Side-chain requirements of a minibinder against a TetR/AcrR family transcriptional regulator

The site on this TetR/AcrR family transcriptional regulator poses a problem of mixed chemistry. Its largely helical surface interleaves aromatic and aliphatic side chains with serines and threonines, and it also carries charged groups. A binder must cover the nonpolar atoms without leaving buried polar groups short of partners. All structures and binding effects described here are computed, not measured.

Target sequence: MKSFTRKEEIIKVAAALFREKGYNAVTMRDIAAAMDIKAASLYNHINGKQEILENVIMQVANEFTEAVESVFIKRKEDGCVIDDLRTIIRKHIDITLKYSHALPSLTQDWMHLKEPVKAKFLMMRENYENRFRELIRIGMWQGEIKRIHPEVVLFSILSTLQTLYLWQEKRGRLEENVLKNDMTDVLIQGIIQLPPYLE

Starting sequence of the 76-residue minibinder: SLYDYVSGVFEFIEKFRKNEFGKLSPEQKKSAYSLFKNSAKIIFNMAKDSGKLSDEELKKLKDQMESVLKKLEDEL

Predicted structure:
Amino acid sequence: MKSFTRKEEIIKVAAALFREKGYNAVTMRDIAAAMDIKAASLYNHINGKQEILENVIMQVANEFTEAVESVFIKRKEDGCVIDDLRTIIRKHIDITLKYSHALPSLTQDWMHLKEPVKAKFLMMRENYENRFRELIRIGMWQGEIKRIHPEVVLFSILSTLQTLYLWQEKRGRLEENVLKNDMTDVLIQGIIQLPPYLE
Amino acid sequence: SLYDYVSGVFEFIEKFRKNEFGKLSPEQKKSAYSLFKNSAKIIFNMAKDSGKLSDEELKKLKDQMESVLKKLEDEL
């Protein structure tokens, strides 16, 4: 039976330490100290630092997977791809803001995962990127998205989104809706194919 | 590290410039340049504003960014 509150608290505190110090530099004692408990209390819930990293990364990876799949389940074949991309980008930002403590682990600490979890994470990341590639290619085919190399479009969206946790860390919650709306608009405006008479 | 991540972003752009950018049409080059420029500047400014990088690290990253963007611009 999953410990709803305590294990999740451990994971959140540890993720913040991983973000601050890097995975290798954080010890179980550091995590216990940050929670003002004995290390033995951690071991009632968690077997070690590797299990914590797995939970940190996979919790967020599952959220991203669910978000993109929900858009694909709802999208119409002949629907507006730009609207679908806006929806996925906004969901990505929501997850980034919700899990800002853990986002650096997905980009910087995933190399420390052990098998088979590492392979599973990499597959999930590739599938997430492939969903974006699929929409991008459809949008290019339908004339909604500029006909450039799909990897440039994917890069412009995802590399920017992967750094947003730094912005939220400094600005707090007050500007979250502005960030979400303005960042989505900036990313989308860069890829929209305008009719020739409006260029 | 944050430095390595940001430097890796600029290295991706440089690798794309060397291997793929020349294959693009003039219109495609303009669009790709705009996307790379916007992404690079946003990412650099977020890293700068984070307070997590030294002045030396920021200068190296800024020089790297400006170098790759200048090369792209010259190839438009």

The binder meets the site with two helices. Each design mutates the best sequence so far, called the incumbent, and is compared with it.

The first design combines Y5D and F36L. Binder Y5, in helix 1, hydrogen-bonds to target Q162 and the S159 backbone and rests against T163, while F36, in helix 2, covers target V152 and F155. The change is predicted to hurt binding. L36 keeps the same partners, but D5 only grazes target T107, Q108 and Y165. Aspartate is probably too short to replace the tyrosine, although the two effects are not separated.

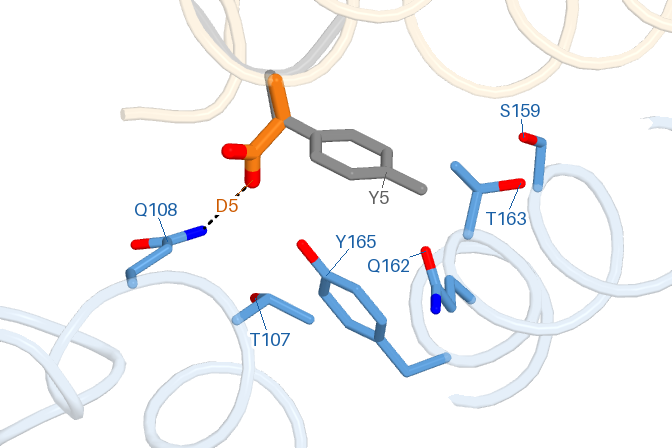
Y5D near target S159, Q162 and T163, with the old side chain gray, the new one orange and target residues blue. Only one of the repeated predictions is pictured each time, with dashes for its possible hydrogen bonds; only those that persist from model to model count as bonds in the text.

The next design carries E20R and K52M. Binder E20, in helix 1, brushes target H149, and the loop residue K52 contacts target L166 and pairs with E169. These mutations seem to diminish predicted affinity sharply. R20 hydrogen-bonds to H149, but M52 scarcely reaches L166, and the binder S50 backbone loses its bond to target K170. Removing the lysine's charge may contribute, as may the charge reversal at position 20.

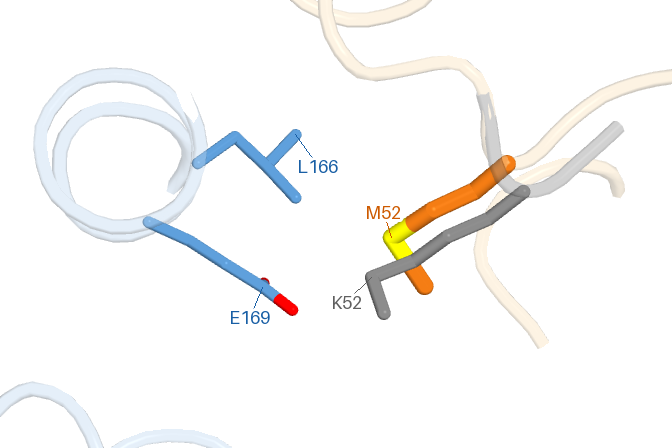
K52M beside target L166 and E169.

F16V and I43Y alter one position in each helix. Binder F16 lies against target H149 and V152, and I43 against target S159, T160 and T163. This variant is expected to bind far less tightly than the incumbent. It has no reliable modelled placement, so contacts cannot explain the result.

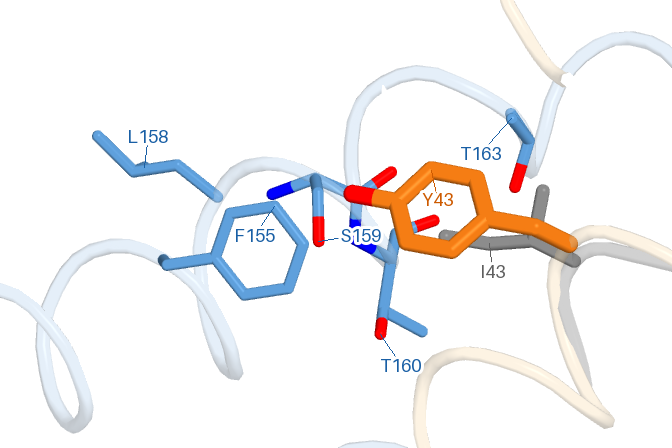
I43Y laid onto the earlier design's pose, near target F155, S159, T160 and T163.

L35I and M46Q both fall in helix 2. Binder L35 nestles among target V152, S156, G190 and I191, and M46 meets target T163 and L164. The change is computed to hurt binding badly. I35 retains only V152, and Q46 only T163. Branching closer to the backbone plausibly shortens the reach of position 35, while glutamine brings a polar amide to a packing position.

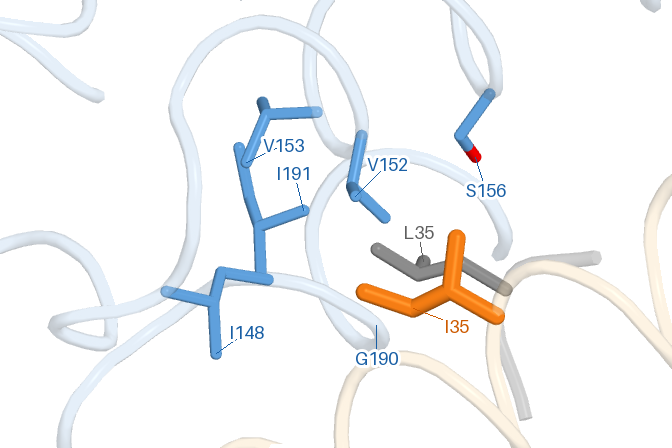
L35I among target V152, S156, G190 and I191.

S39A and I42L change the middle of helix 2, where binder S39 hydrogen-bonds to the target S156 backbone and I42 touches target T160. The pair seems to enhance predicted affinity, and both mutations are carried forward. A39 sits lightly against target S156, S159 and T160, while L42 keeps T160 and adds M183. The added packing and the greater helix propensity of both new residues may outweigh the lost serine bond.

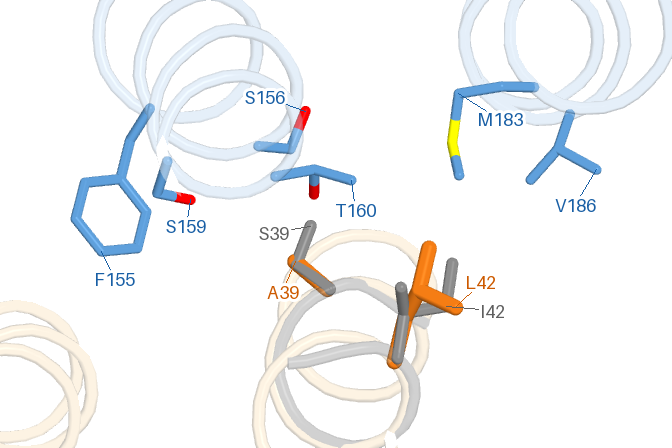
S39A and I42L with target S156, S159, T160 and M183.

S1F replaces the binder's N-terminal serine, which lies just within reach of target Q108. The variant is predicted to bind much less tightly than the incumbent. F1 presses against Q108, while binder M46 loses target L164. A bulky terminus may shift how the binder sits, but these small contact changes hardly explain so large a penalty.

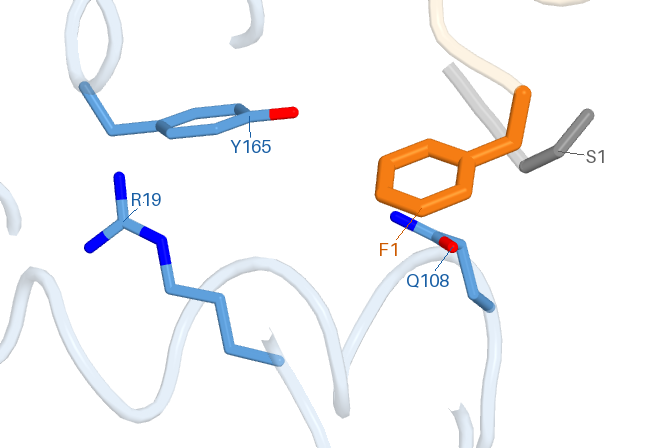
S1F near target R19, Q108 and Y165.

S31D changes a helix 2 serine that rests on target I148. The change helps modelled binding and joins the incumbent. D31 keeps I148 and both packs against target K146 and forms a salt bridge with it. Because the mutation is made alone, the gain belongs to it, most likely through charge pairing with this target loop.

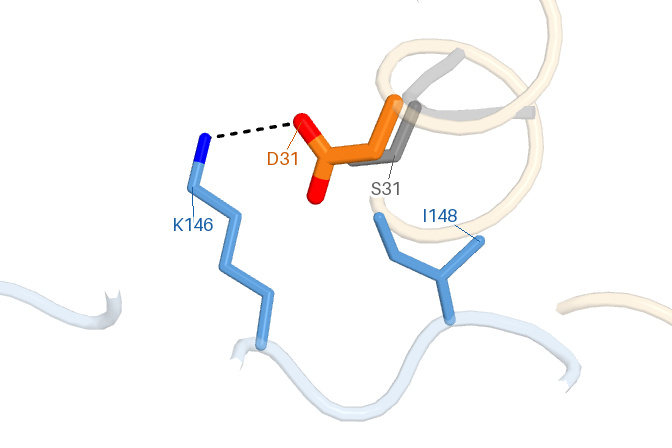
S31D beside target K146 and I148.

I43T and M46V come next. Binder I43 covers target S159, T160 and T163, and M46 now contacts target T163, L164 and W167. Together the mutations seem to diminish computed affinity. T43 holds only T163, and V46 exchanges L164 for target L166. The smaller side chains probably fill this stretch less well, and the new hydroxyl gains no hydrogen bond to the target.

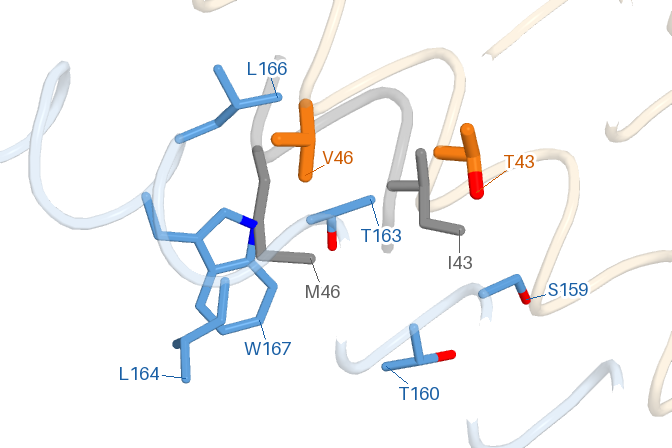
I43T and M46V facing target S159, T160, T163, L164 and W167.

F12Y and F36Y add a hydroxyl to each of two binder rings. Both touch target F155, and F36 also meets V152. The variant is expected to bind less tightly than the incumbent. The tyrosines keep the same partners, so the contacts offer no explanation. One possibility is the cost of stripping water from a hydroxyl, although neither position is tested alone.

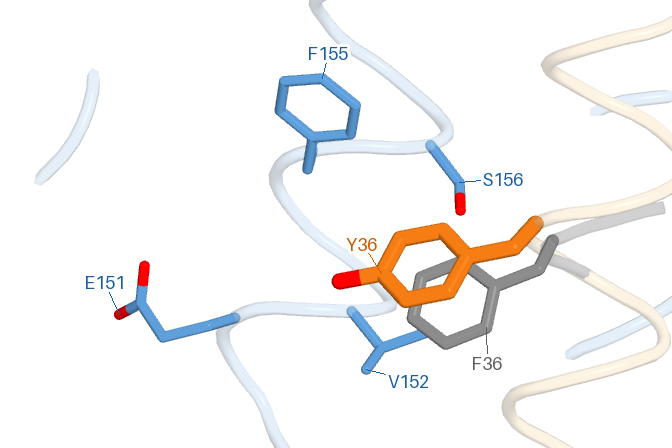
F36Y near target E151, V152, F155 and S156.

A32Y and F36M alter neighbouring turns of helix 2. Both original residues lie on target V152, with F36 extending to F155. The change is predicted to hurt binding severely, and no dependable bound arrangement emerges. Tyrosine may be too large for the space that alanine occupies, but the loss of the ring at position 36 could also matter.

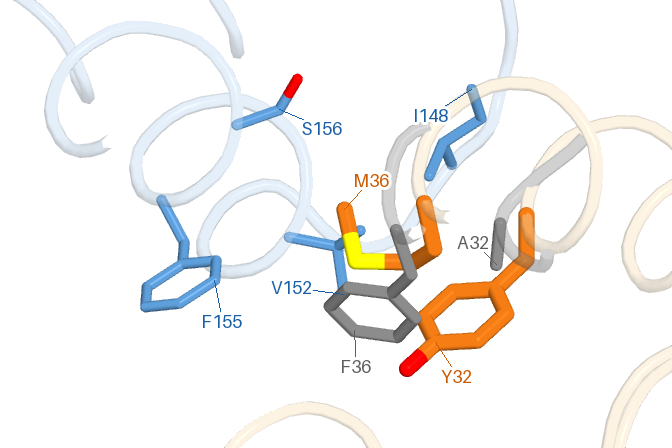
A32Y and F36M with target I148, V152, F155 and S156.

M46L replaces the binder methionine lying against target T163, L164 and W167. It seems to leave predicted affinity intact, and the incumbent stands. L46 keeps T163 and W167 and trades L164 for target L166, suggesting that a nonpolar side chain of similar size serves about equally well.

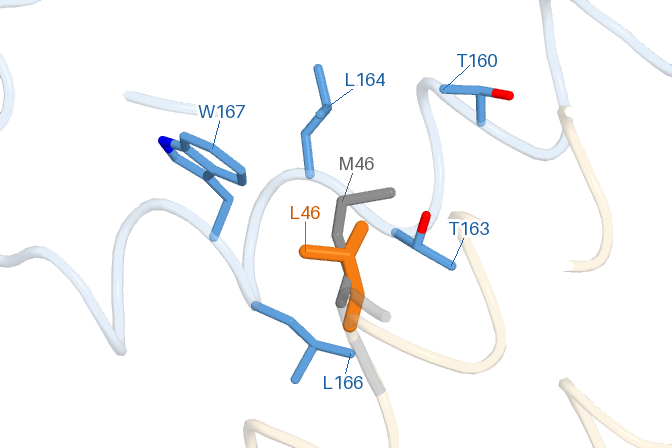
M46L among target T163, L164, L166 and W167.

V9K and M46F involve both helices. Binder V9 touches target F155, and M46 again starts on target T163, L164 and W167. The variant is predicted to bind more tightly than the incumbent and replaces it. K9 runs along target F155 and S159 and hydrogen-bonds to Q162, while binder Y5 gives up its bonds to S159 and Q162. F46 keeps the methionine's partners and adds target M183. Lysine's hydrocarbon stem and polar tip plausibly suit this mixed surface, and the ring may fill more space, but neither mutation can take sole credit.

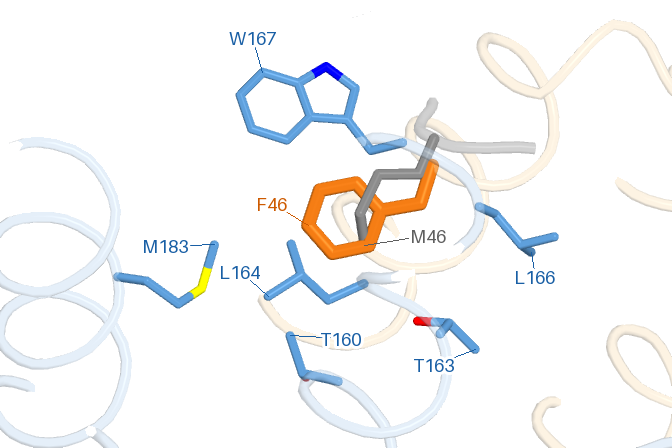
M46F among target T163, L164, W167 and M183.

S1G removes the side chain of the binder's first residue, which skims target Q108. The change is computed to be neutral for binding and is not kept. G1 skims Q108 as well, so the serine apparently contributes little.

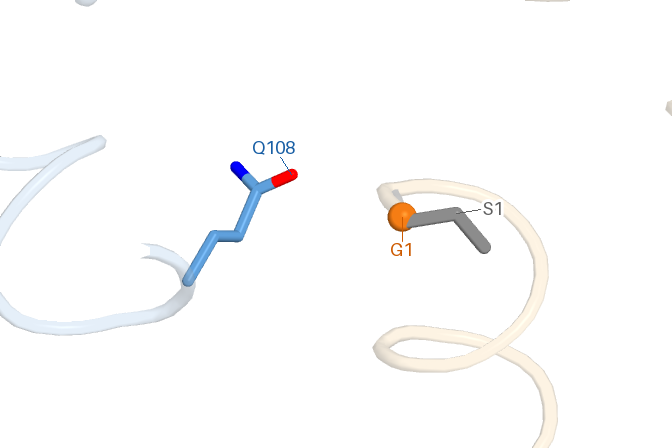
S1G beside target Q108.

I43L substitutes an isomer for the binder isoleucine, which now spans target F155, S159, T160 and T163. It seems to diminish modelled affinity. L43 touches only T163, while binder L42 loses target T160 and F46 loses target M183. With size and polarity essentially unchanged, shape is the likely cause.

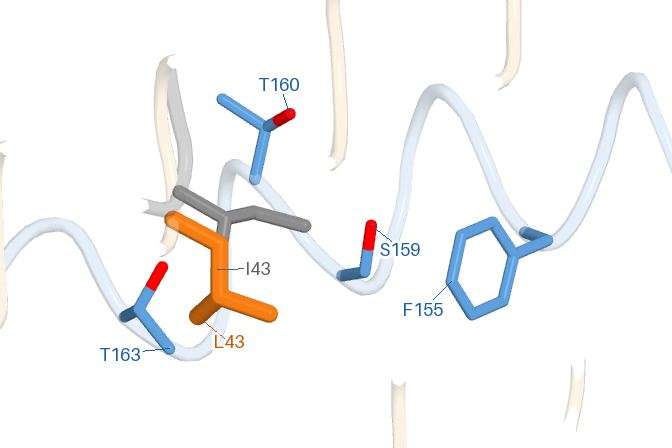
I43L facing target F155, S159, T160 and T163.

F16V and A39L shrink one binder side chain and enlarge another. F16 covers target H149 and V152, and A39 now fits against target F155 and S156. The variant is expected to bind far less tightly than the incumbent. V16 makes only glancing contact with V152, L39 meets target F155, S159 and T160, and binder A32 comes away from V152. Both designs containing F16V fare poorly, which suggests that the ring matters, although leucine may also wedge the surfaces apart.

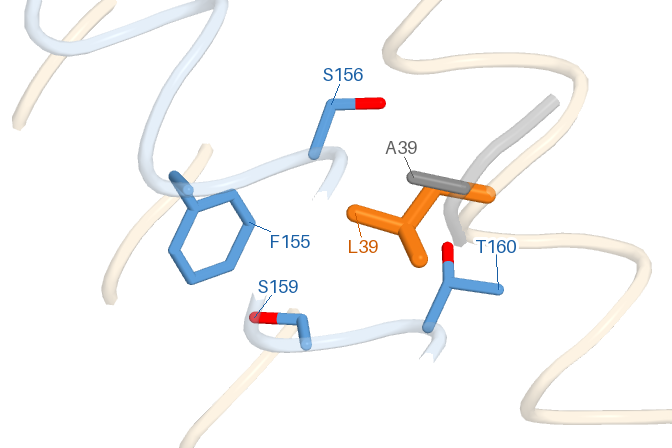
A39L near target F155, S156, S159 and T160.

A32G and F36Y return to the binder residues over target V152, of which F36 also contacts F155. The change is predicted to be neutral for binding, and the incumbent is retained. G32 only brushes target I148 and V152, while Y36 keeps the phenylalanine's partners. Tyrosine is thus tolerated at position 36 in this setting, which tentatively points to F12Y as the source of the earlier double-tyrosine penalty.

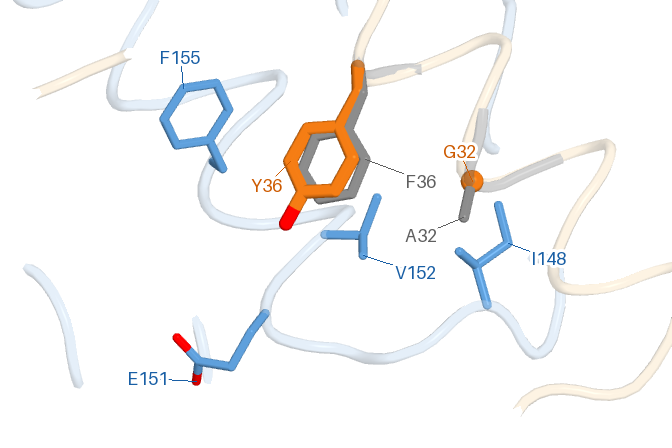
A32G and F36Y with target I148, E151, V152 and F155.

The best design of the series carries V9K, S31D, S39A, I42L and M46F. It is predicted to bind far better than the starting sequence, and its interface is modelled with confidence.

Final sequence: SLYDYVSGKFEFIEKFRKNEFGKLSPEQKKDAYSLFKNAAKLIFNFAKDSGKLSDEELKKLKDQMESVLKKLEDEL

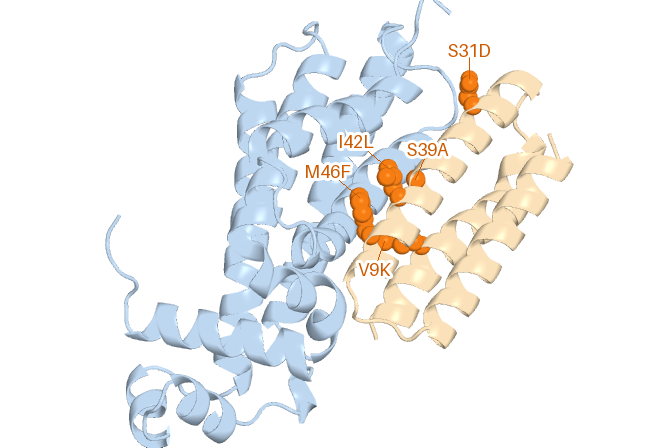
The final complex, with the target pale blue, the binder pale orange and the side chains that differ from the start as orange spheres.

Against this target, the predictions favor a closely fitted nonpolar core. Binder F12, I13, F16 and F36 cover the patch around target V152 and F155, and binder L35 reaches across to target G190 and I191. Position 43 is best served by isoleucine, which spans target F155, S159, T160 and T163. Small residues appear to suit binder positions 32 and 39, leucine suits 42, and 46 takes a large nonpolar side chain facing target T163, L164 and W167. Polar groups are favored where they find partners: binder D31 with target K146, K9 with target Q162, and Q28 with the backbone of target R147 and I148.

Single mutations argue against phenylalanine at the binder's N-terminus and leucine at position 43. Paired mutations argue, less conclusively, against aspartate at 5, tyrosine at 12, valine at 16, bulk at 32 or 39, isoleucine at 35, threonine or tyrosine at 43, small or polar residues at 46, and E20R together with K52M.